Biochemist: A tryptophan on a loop stands out as the only aromatic residue at this site on our target, a DUF559 domain-containing protein from a Chloroflexota bacterium.

The target sequence, possibly one domain of the protein, is: MWKKTIGLDGEIYDSQSEAKVADWLLGNDIEYVPHKRLPKPSRSICDFYLTEYDLWVEYDGLMEVRADNKLERKKAFYKKHGLKFLIITRDNWQRDLLEQIELRG

The starting binder, a nanobody, is: QVQLQESGGGLVQAGGSLRLSCKASGITFRISGATWYRQAPGKERELVALIDRRGRTETVDSVKGRFTISRDNVQNTVYLEMNNLKPEDTAVYYCNAVSRRLVRDYWGQGTQVTVSS

The two are predicted to dock like this:
């Protein structure tokens, strides 16, 4: 099913839920880079990178066990390279992001 | 006052071509990204094509190869070039454009495209 959308930031997102996260970040004046490439040698792309927090954020749209393990490979990469990361979901993304922002502030 | 104006619709024979335009008016409204939708009578509105801030595009399979979305940042306008039109493309076409600066989106009023057999 075709679910791509343009966020208010003018970027293409794979889902409306991801666009909502982007819209929230934009509306709250939080500096971010959508679809940022992970550092070499990775060929993966991160959903959001929060520049001010040096935080790599992955949106997990599936609440069930993953067959292809793509997210688990990214998590392993983040851990191996000492990169700070956060996994957000449809139900908890706003609370989880606020905790990161408020702890910094 | 900020407005989006669609134009370029009309009646065309099957196999023909049209180019739709979506122009933003107002000094503060710079189109950051846009989506063309269409709605035929009695049907739900459906996405047709989109273009992002970097100029990347996506087009739904039913019109891929026939429709091309593009933009002209100097004219603050987004286009939908429609080729090899079919009667099933008959619909009102709507432009939705976003402004990153204003943190909101805007809709045009729509332009009718009618493709006769």
């Amino acid at each position: 099913m075709w679910k791509k959308t343009i966020g208010l930031d003018g970027e293409i997102y794979d889902s409306q839920s991801e666009a909502k996260v982007a819209d929230w970040l934009l509306g709250n004046d939080i500096e971010y880079v959508p679809h940022k490439r992970l550092p070499k040698p990775s060929r993966s792309i991160c959903d959001f990178y929060l520049t001010e927090y040096d935080l790599w954020v992955e949106y997990d749209g599936l609440m069930e066990v993953r067959a292809d393990n793509k997210l688990e490979r990214k998590k392993a990469f983040y851990k191996k390279h000492g990169l700070k990361f956060l996994i957000i979901t449809r139900d908890n993304w706003q609370r989880d992001l606020l905790e990161q922002i408020e702890l910094r502030g | 006052q900020v407005q989006l104006q669609e134009s370029g619709g009309g009646l065309v024979q099957a196999g023909g071509s049209l180019r739709l335009s979506c122009k933003a008016s107002g000094i503060t409204f710079r189109i950051s990204g846009a989506t063309w939708y269409r709605q035929a009578p009695g049907k739900e509105r459906e996405l047709v094509a989109l273009i992002d801030r970097r100029g990347r595009t996506e087009t739904v399979d039913s019109v891929k190869g026939r429709f091309t979305i593009s933009r002209d940042n100097v004219q603050n306008t987004v286009y939908l070039e429609m080729n090899n039109l079919k009667p099933e493309d008959t619909a009102v076409y709507y432009c939705n454009a976003v402004s990153r600066r204003l943190v909101r989106d805007y809709w045009g009023q729509g332009t009718q495209v009618t493709v006769s057999s």

How do they meet?

Structural biologist: Every structure and binding outcome here comes from computation rather than experiment. Numbering runs sequentially along each chain, without an antibody scheme. That tryptophan, the target's Trp2, lies against Leu47 and Val60 of the nanobody framework. In CDR2, Leu50 covers the target's Lys4, Thr5, Ile6 and Ile12, while Arg53 and Arg54 form salt bridges to its Glu11. From CDR3, Val98, Arg100 and Val103 together reach the target's Ile6, Leu8, Asp9 and Leu26.

Biochemist: Each mutant of the nanobody is compared with the best design so far, the parent sequence. What does aspartate 52 to serine do?

Structural biologist: It is predicted to improve binding. Asp52 in CDR2 touches the target's Ile12 and Glu11, putting two negative charges close together. Serine keeps the Ile12 contact and presumably relieves that repulsion. The binder's Arg56 also settles against Ile12, though near the target's positive Lys4. This mutant becomes the parent sequence.

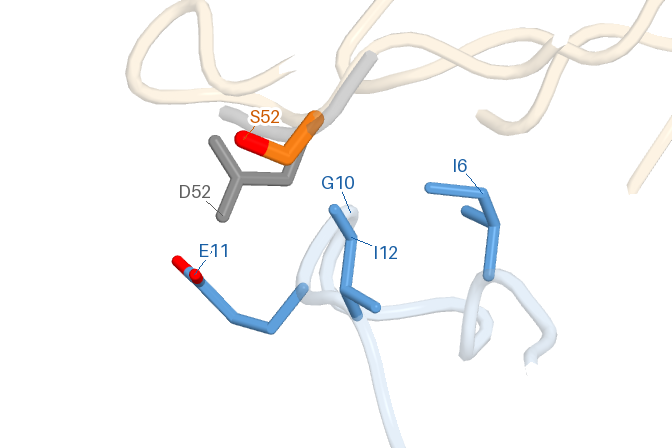
Aspartate 52 to serine, with the old side chain gray, the new one orange, and target residues Ile6, Gly10, Glu11 and Ile12 blue. Each close-up shows one of several predicted models, with close polar atoms joined by dashes; only those that persist from model to model count as bonds in the text.

Biochemist: And arginine 53 to tryptophan with valine 103 to methionine?

Structural biologist: That is a better predicted binder, and both swaps carry forward. Trp53 keeps the packing and backbone hydrogen bond with the target's Gly10, loses a hydrogen bond to the Asp9 backbone, and trades the Glu11 salt bridge for a hydrogen bond. The longer Met103 reaches the target's Leu8 as well as Leu26. Extra hydrophobic contact may help, but neither swap is tested alone.

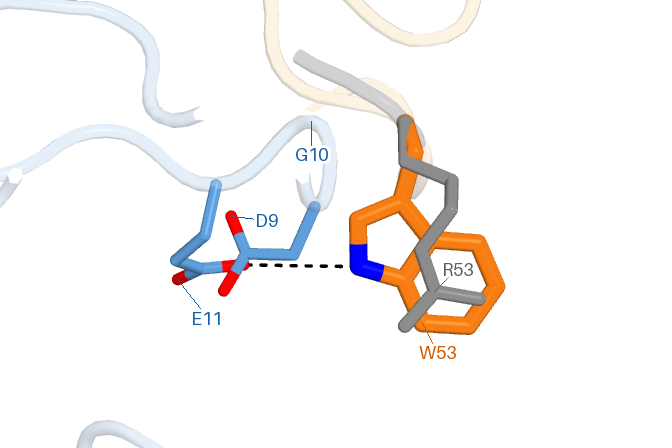
Arginine 53 to tryptophan beside the target's Asp9, Gly10 and Glu11.

Biochemist: What about alanine 34 to glutamate, serine 99 to leucine, arginine 100 to tryptophan and methionine 103 to isoleucine?

Structural biologist: The mutant is predicted to bind far worse, and no reliable complex emerges. In the parent sequence, Arg100 and Met103 cover the target's Leu8, Asp9 and Leu26, while Ala34 and Ser99 graze its Ile6 and Leu8. A charge beside Ile6 or a reshaped CDR3 could be responsible.

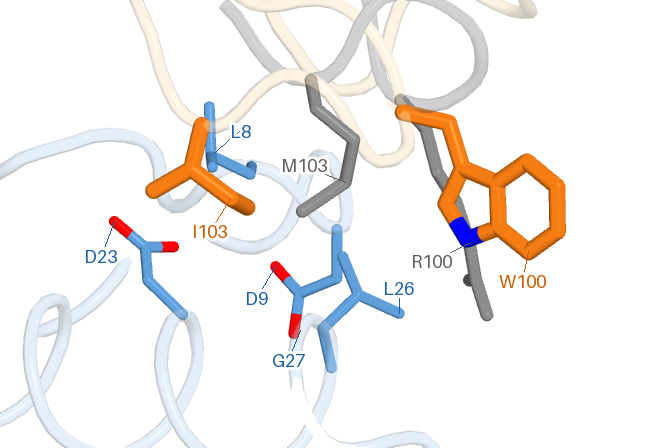
Arginine 100 to tryptophan and methionine 103 to isoleucine, laid onto the parent's pose near target Leu8, Asp9 and Leu26.

Biochemist: How about serine 32 to aspartate with tryptophan 53 to arginine?

Structural biologist: Predicted binding is about the same, so the parent sequence stays. Either residue at 32, in CDR1, only brushes the target's Gly10. Arg53 keeps the Gly10 contacts but lacks the hydrogen bond to Glu11, and the binder's Met103 leaves target Leu8. This suggests that tryptophan itself is not essential.

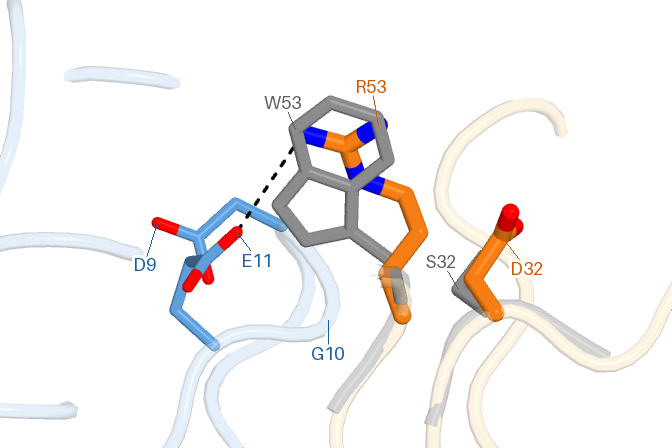
Tryptophan 53 to arginine and serine 32 to aspartate, with target Asp9, Gly10 and Glu11.

Biochemist: What happens with glycine 33 to glutamate?

Structural biologist: This single swap is predicted to impair binding severely. Gly33 sits at the edge of contact with the target's Ile6 and Gly10. The mutant cannot be placed with confidence, so I can only infer that a long, charged side chain fits poorly there, or that CDR1 needs glycine's backbone freedom.

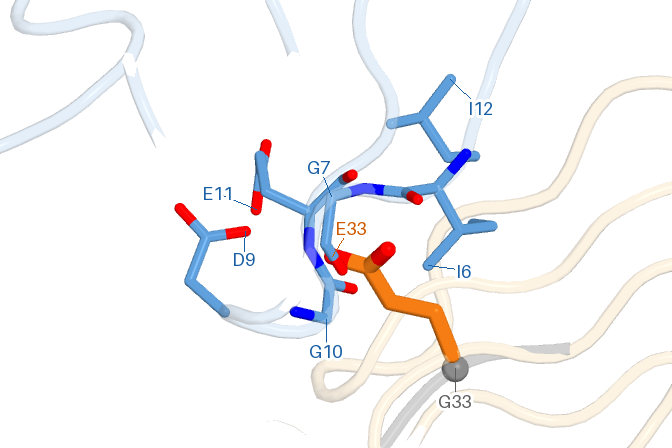
Glycine 33 to glutamate, overlaid on the parent's pose near target Ile6, Gly7 and Gly10.

Biochemist: And serine 52 to arginine?

Structural biologist: It gives a far poorer predicted binder, with no dependable pose. Arginine might seem a natural partner for the target's Glu11, but Ser52 lies directly against target Ile12, and there is probably too little room.

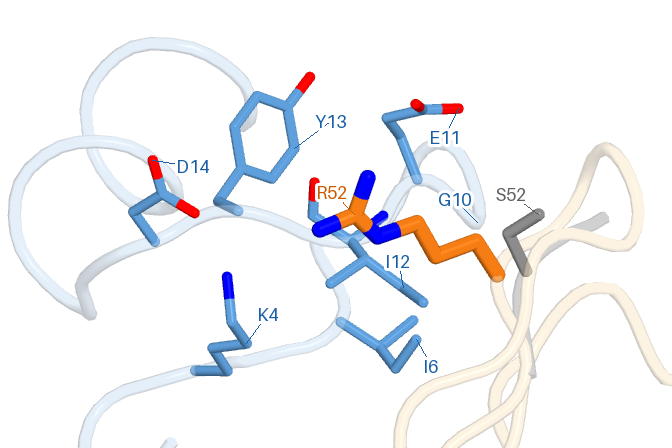
Serine 52 to arginine, overlaid on the parent's pose near target Ile6, Glu11 and Ile12.

Biochemist: What of glycine 33 to alanine with threonine 35 to aspartate?

Structural biologist: The pair is predicted to bind much worse. Both original residues lightly touch the target's Ile6, and the mutant's placement is uncertain. Even a methyl group may crowd position 33, or aspartate may be costly beside a hydrophobic side chain. The two effects cannot be separated.

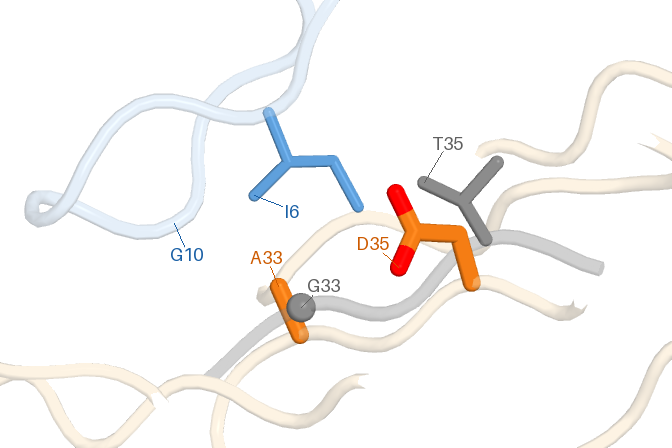
Glycine 33 to alanine and threonine 35 to aspartate, with target Ile6 and Gly10.

Biochemist: Take serine 32 to asparagine, serine 52 to aspartate, tryptophan 53 to arginine and serine 99 to asparagine.

Structural biologist: Together they are predicted to impair binding greatly. Asp52 again sits by the target's Glu11, and the binder's Leu50 and Arg56 both lose target Ile12. Those changes may outweigh the gains, which include a salt bridge from binder Arg54 to Glu11. Arg53 still holds target Gly10, and both asparagines remain peripheral.

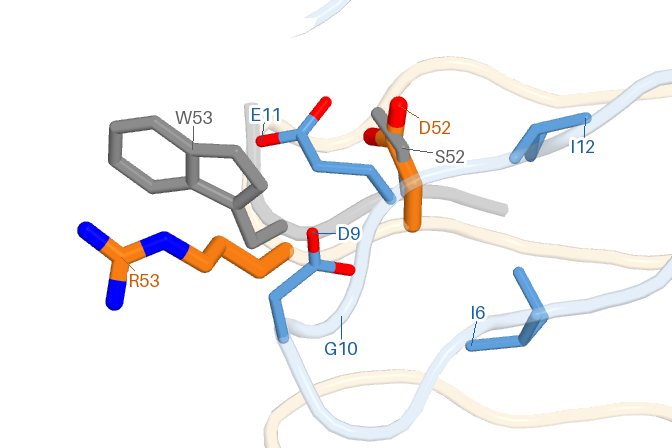
Tryptophan 53 to arginine and serine 52 to aspartate, with target Gly10, Glu11 and Ile12.

Biochemist: How do threonine 59 to isoleucine and valine 98 to leucine fare?

Structural biologist: They make a much poorer predicted binder. Leu98 meets the target's Ile6 and Leu8 as valine does, and position 59 hardly touches the target either way. The binder's Ser32 gains a hydrogen bond to the Leu8 backbone, but CDR2 loosens: Leu50 leaves target Ile12, Trp53 loses its bond to target Glu11, and Glu58 loses its salt bridge to target Lys4. Perhaps the larger leucine shifts the whole fit.

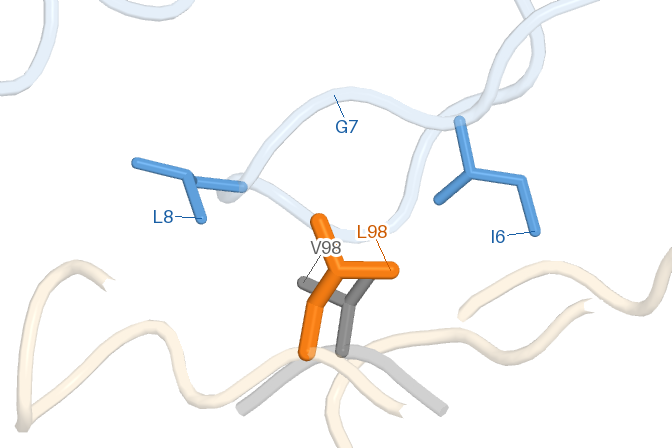
Valine 98 to leucine against the target's Ile6, Gly7 and Leu8.

Biochemist: What about serine 32 to threonine, leucine 50 to proline, isoleucine 51 to lysine and serine 52 to aspartate?

Structural biologist: That mutant is predicted to bind far worse, without a trustworthy pose. It rewrites three consecutive CDR2 residues near the target's Ile12. Proline removes Leu50's broadly contacting side chain and could distort the strand, though the other swaps may contribute.

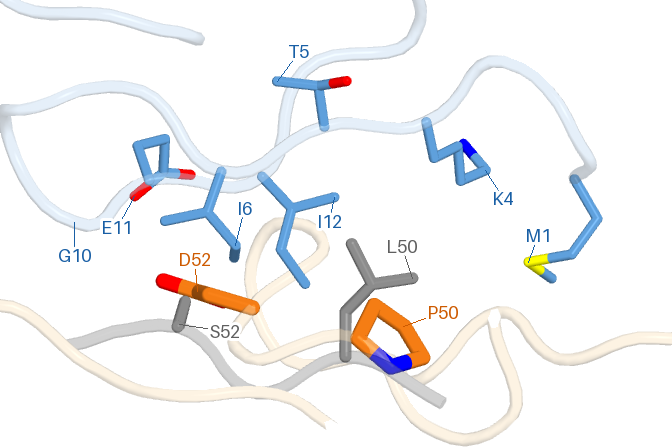
Leucine 50 to proline and serine 52 to aspartate, laid onto the parent's pose near target Lys4, Ile6, Glu11 and Ile12.

Biochemist: And serine 32 to asparagine, leucine 50 to serine, arginine 56 to isoleucine and glutamate 58 to glutamine?

Structural biologist: They are predicted to impair binding sharply, and the new contacts are unresolved. Serine is probably too small and polar to replace Leu50 over the target's isoleucines. Glutamine cannot keep Glu58's salt bridge to target Lys4, and Arg56's contact with target Ile12 is also at risk.

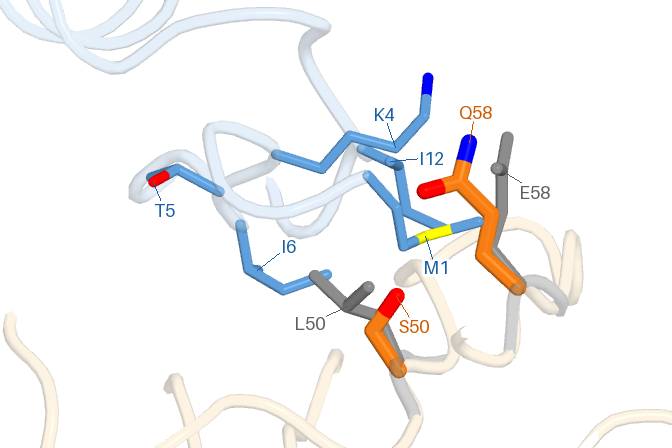
Leucine 50 to serine and glutamate 58 to glutamine, laid onto the parent's pose near target Lys4, Thr5, Ile6 and Ile12.

Biochemist: What about serine 32 to aspartate, arginine 54 to glycine, arginine 101 to glutamate and aspartate 105 to glutamine?

Structural biologist: This mutant is predicted to bind better, and all four swaps enter the parent sequence. Positions 54 and 101 make no lasting target contact before or after. Position 32 still brushes the target's Gly10, and Gln105 now just reaches its Leu8. The contacts do not explain the gain.

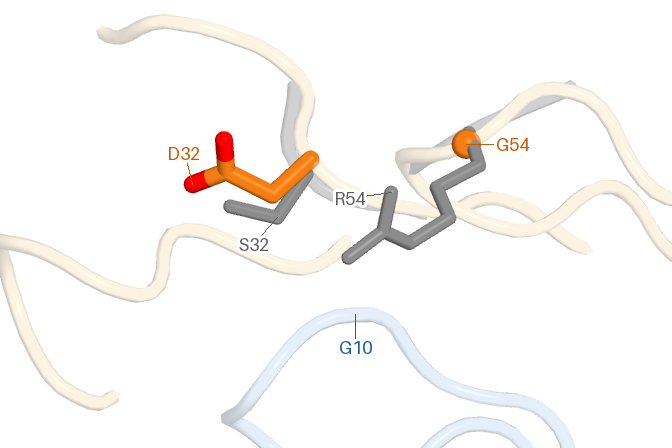
Serine 32 to aspartate and arginine 54 to glycine, with the target's Gly10.

Biochemist: Consider glycine 33 to glutamine, serine 52 to aspartate, arginine 56 to isoleucine and arginine 100 to lysine.

Structural biologist: The result is a far poorer predicted binder with no convincing placement. In the parent sequence, Arg56 rests on the target's Ile12 and forms a salt bridge with its Glu11, which isoleucine cannot do. Replacing Gly33 is another suspect, given the earlier mutants there.

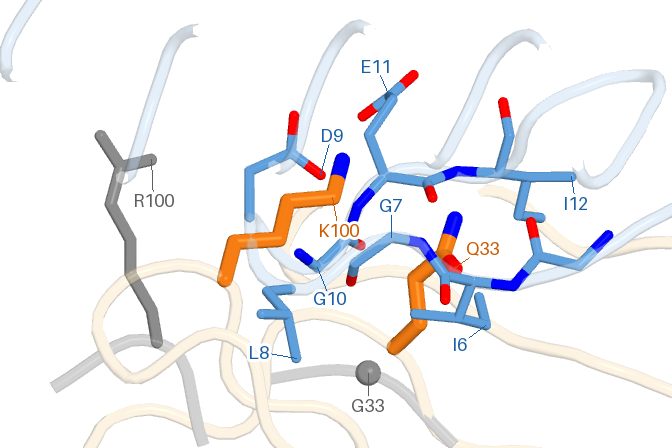
Arginine 100 to lysine and glycine 33 to glutamine, overlaid on the parent's pose near target Ile6, Asp9, Gly10 and Leu26.

Biochemist: How about aspartate 32 to serine, serine 52 to aspartate, glycine 54 to arginine and methionine 103 to valine?

Structural biologist: Predicted binding is essentially unchanged, and the parent sequence is kept. Ser32 stays peripheral, Val103 gives up target Leu8, and Asp52 brings its charge back beside target Glu11. However, Arg54 forms a salt bridge to that glutamate, which may compensate. So Asp52 can be tolerated, depending on the surrounding sequence.

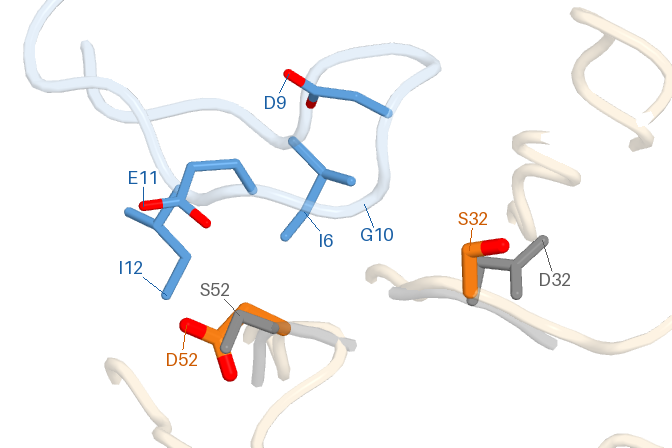
Serine 52 to aspartate and aspartate 32 to serine, with target Asp9, Gly10, Glu11 and Ile12.

Biochemist: And serine 52 to alanine with valine 98 to histidine?

Structural biologist: That combination is predicted to bind much worse, and yields no reliable complex. Alanine is a modest change beside the target's Ile12, whereas histidine brings a polar ring to where Val98 meets its Ile6 and Leu8. I suspect the histidine, but it is not tested separately.

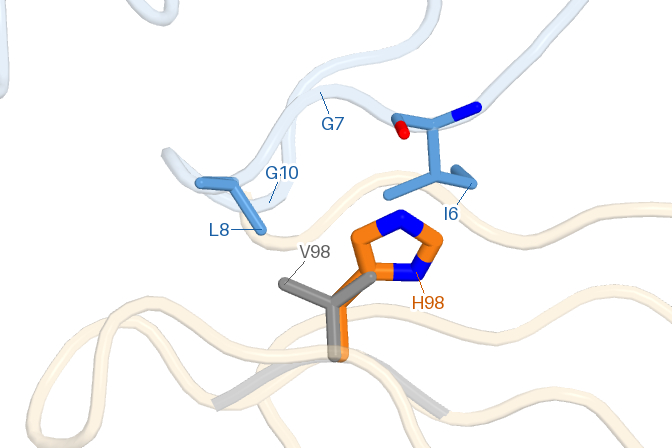
Valine 98 to histidine, laid onto the parent's pose near target Ile6, Gly7 and Leu8.

Biochemist: What does arginine 100 to glutamate do?

Structural biologist: It is predicted to impair binding severely. Arg100 lies against the target's Asp9 and Leu26. The mutant's pose is uncertain, but glutamate would plausibly repel Asp9 and offer Leu26 a shorter chain to lean on.

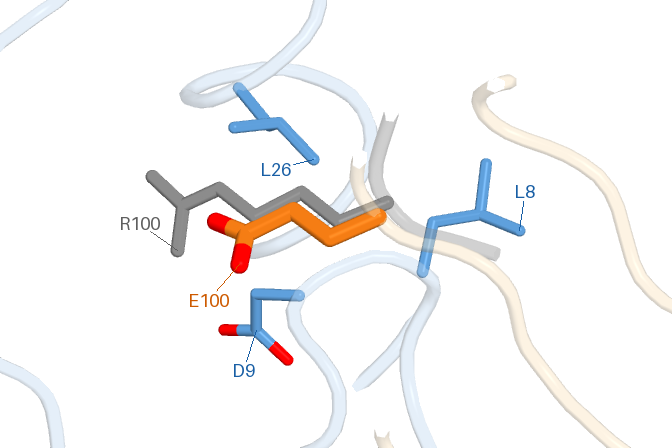
Arginine 100 to glutamate, laid onto the parent's pose near target Leu8, Asp9 and Leu26.

Biochemist: Which design comes out best overall?

Structural biologist: The one carrying Asp32, Ser52, Trp53, Gly54, Glu101, Met103 and Gln105. It is a far better predicted binder than the starting nanobody, and its interface is modelled with confidence.

Its sequence is: QVQLQESGGGLVQAGGSLRLSCKASGITFRIDGATWYRQAPGKERELVALISWGGRTETVDSVKGRFTISRDNVQNTVYLEMNNLKPEDTAVYYCNAVSRELMRQYWGQGTQVTVSS

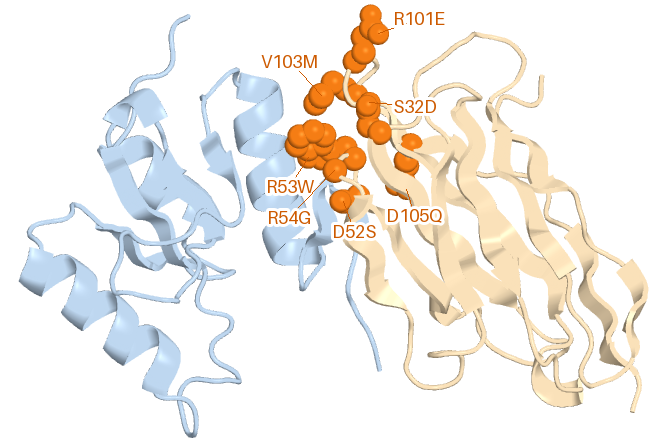
The whole final complex, with the target pale blue, the binder pale orange, and side chains that differ from the start as orange spheres.

Biochemist: So what does this target want from a binder?

Structural biologist: The predictions favor hydrophobic cover: the binder's Leu47 and Val60 on the target's Trp2, Leu50 across its Ile6 and Ile12, compact Val98 on its Ile6 and Leu8, and methionine or valine at 103 on its Leu26. Around these, they favor tryptophan or arginine at 53 with a backbone hydrogen bond to target Gly10, an arginine paired with target Glu11, Glu58 paired with target Lys4, and Arg100 beside target Asp9.

They also favor keeping glycine at binder position 33 and a small residue, preferably serine, at 52. The clearest things to avoid are glutamate at 33 or 100 and arginine at 52, each tested alone. Replacing Leu50 or enlarging Val98 also looks unfavorable, though that evidence comes only from combined swaps.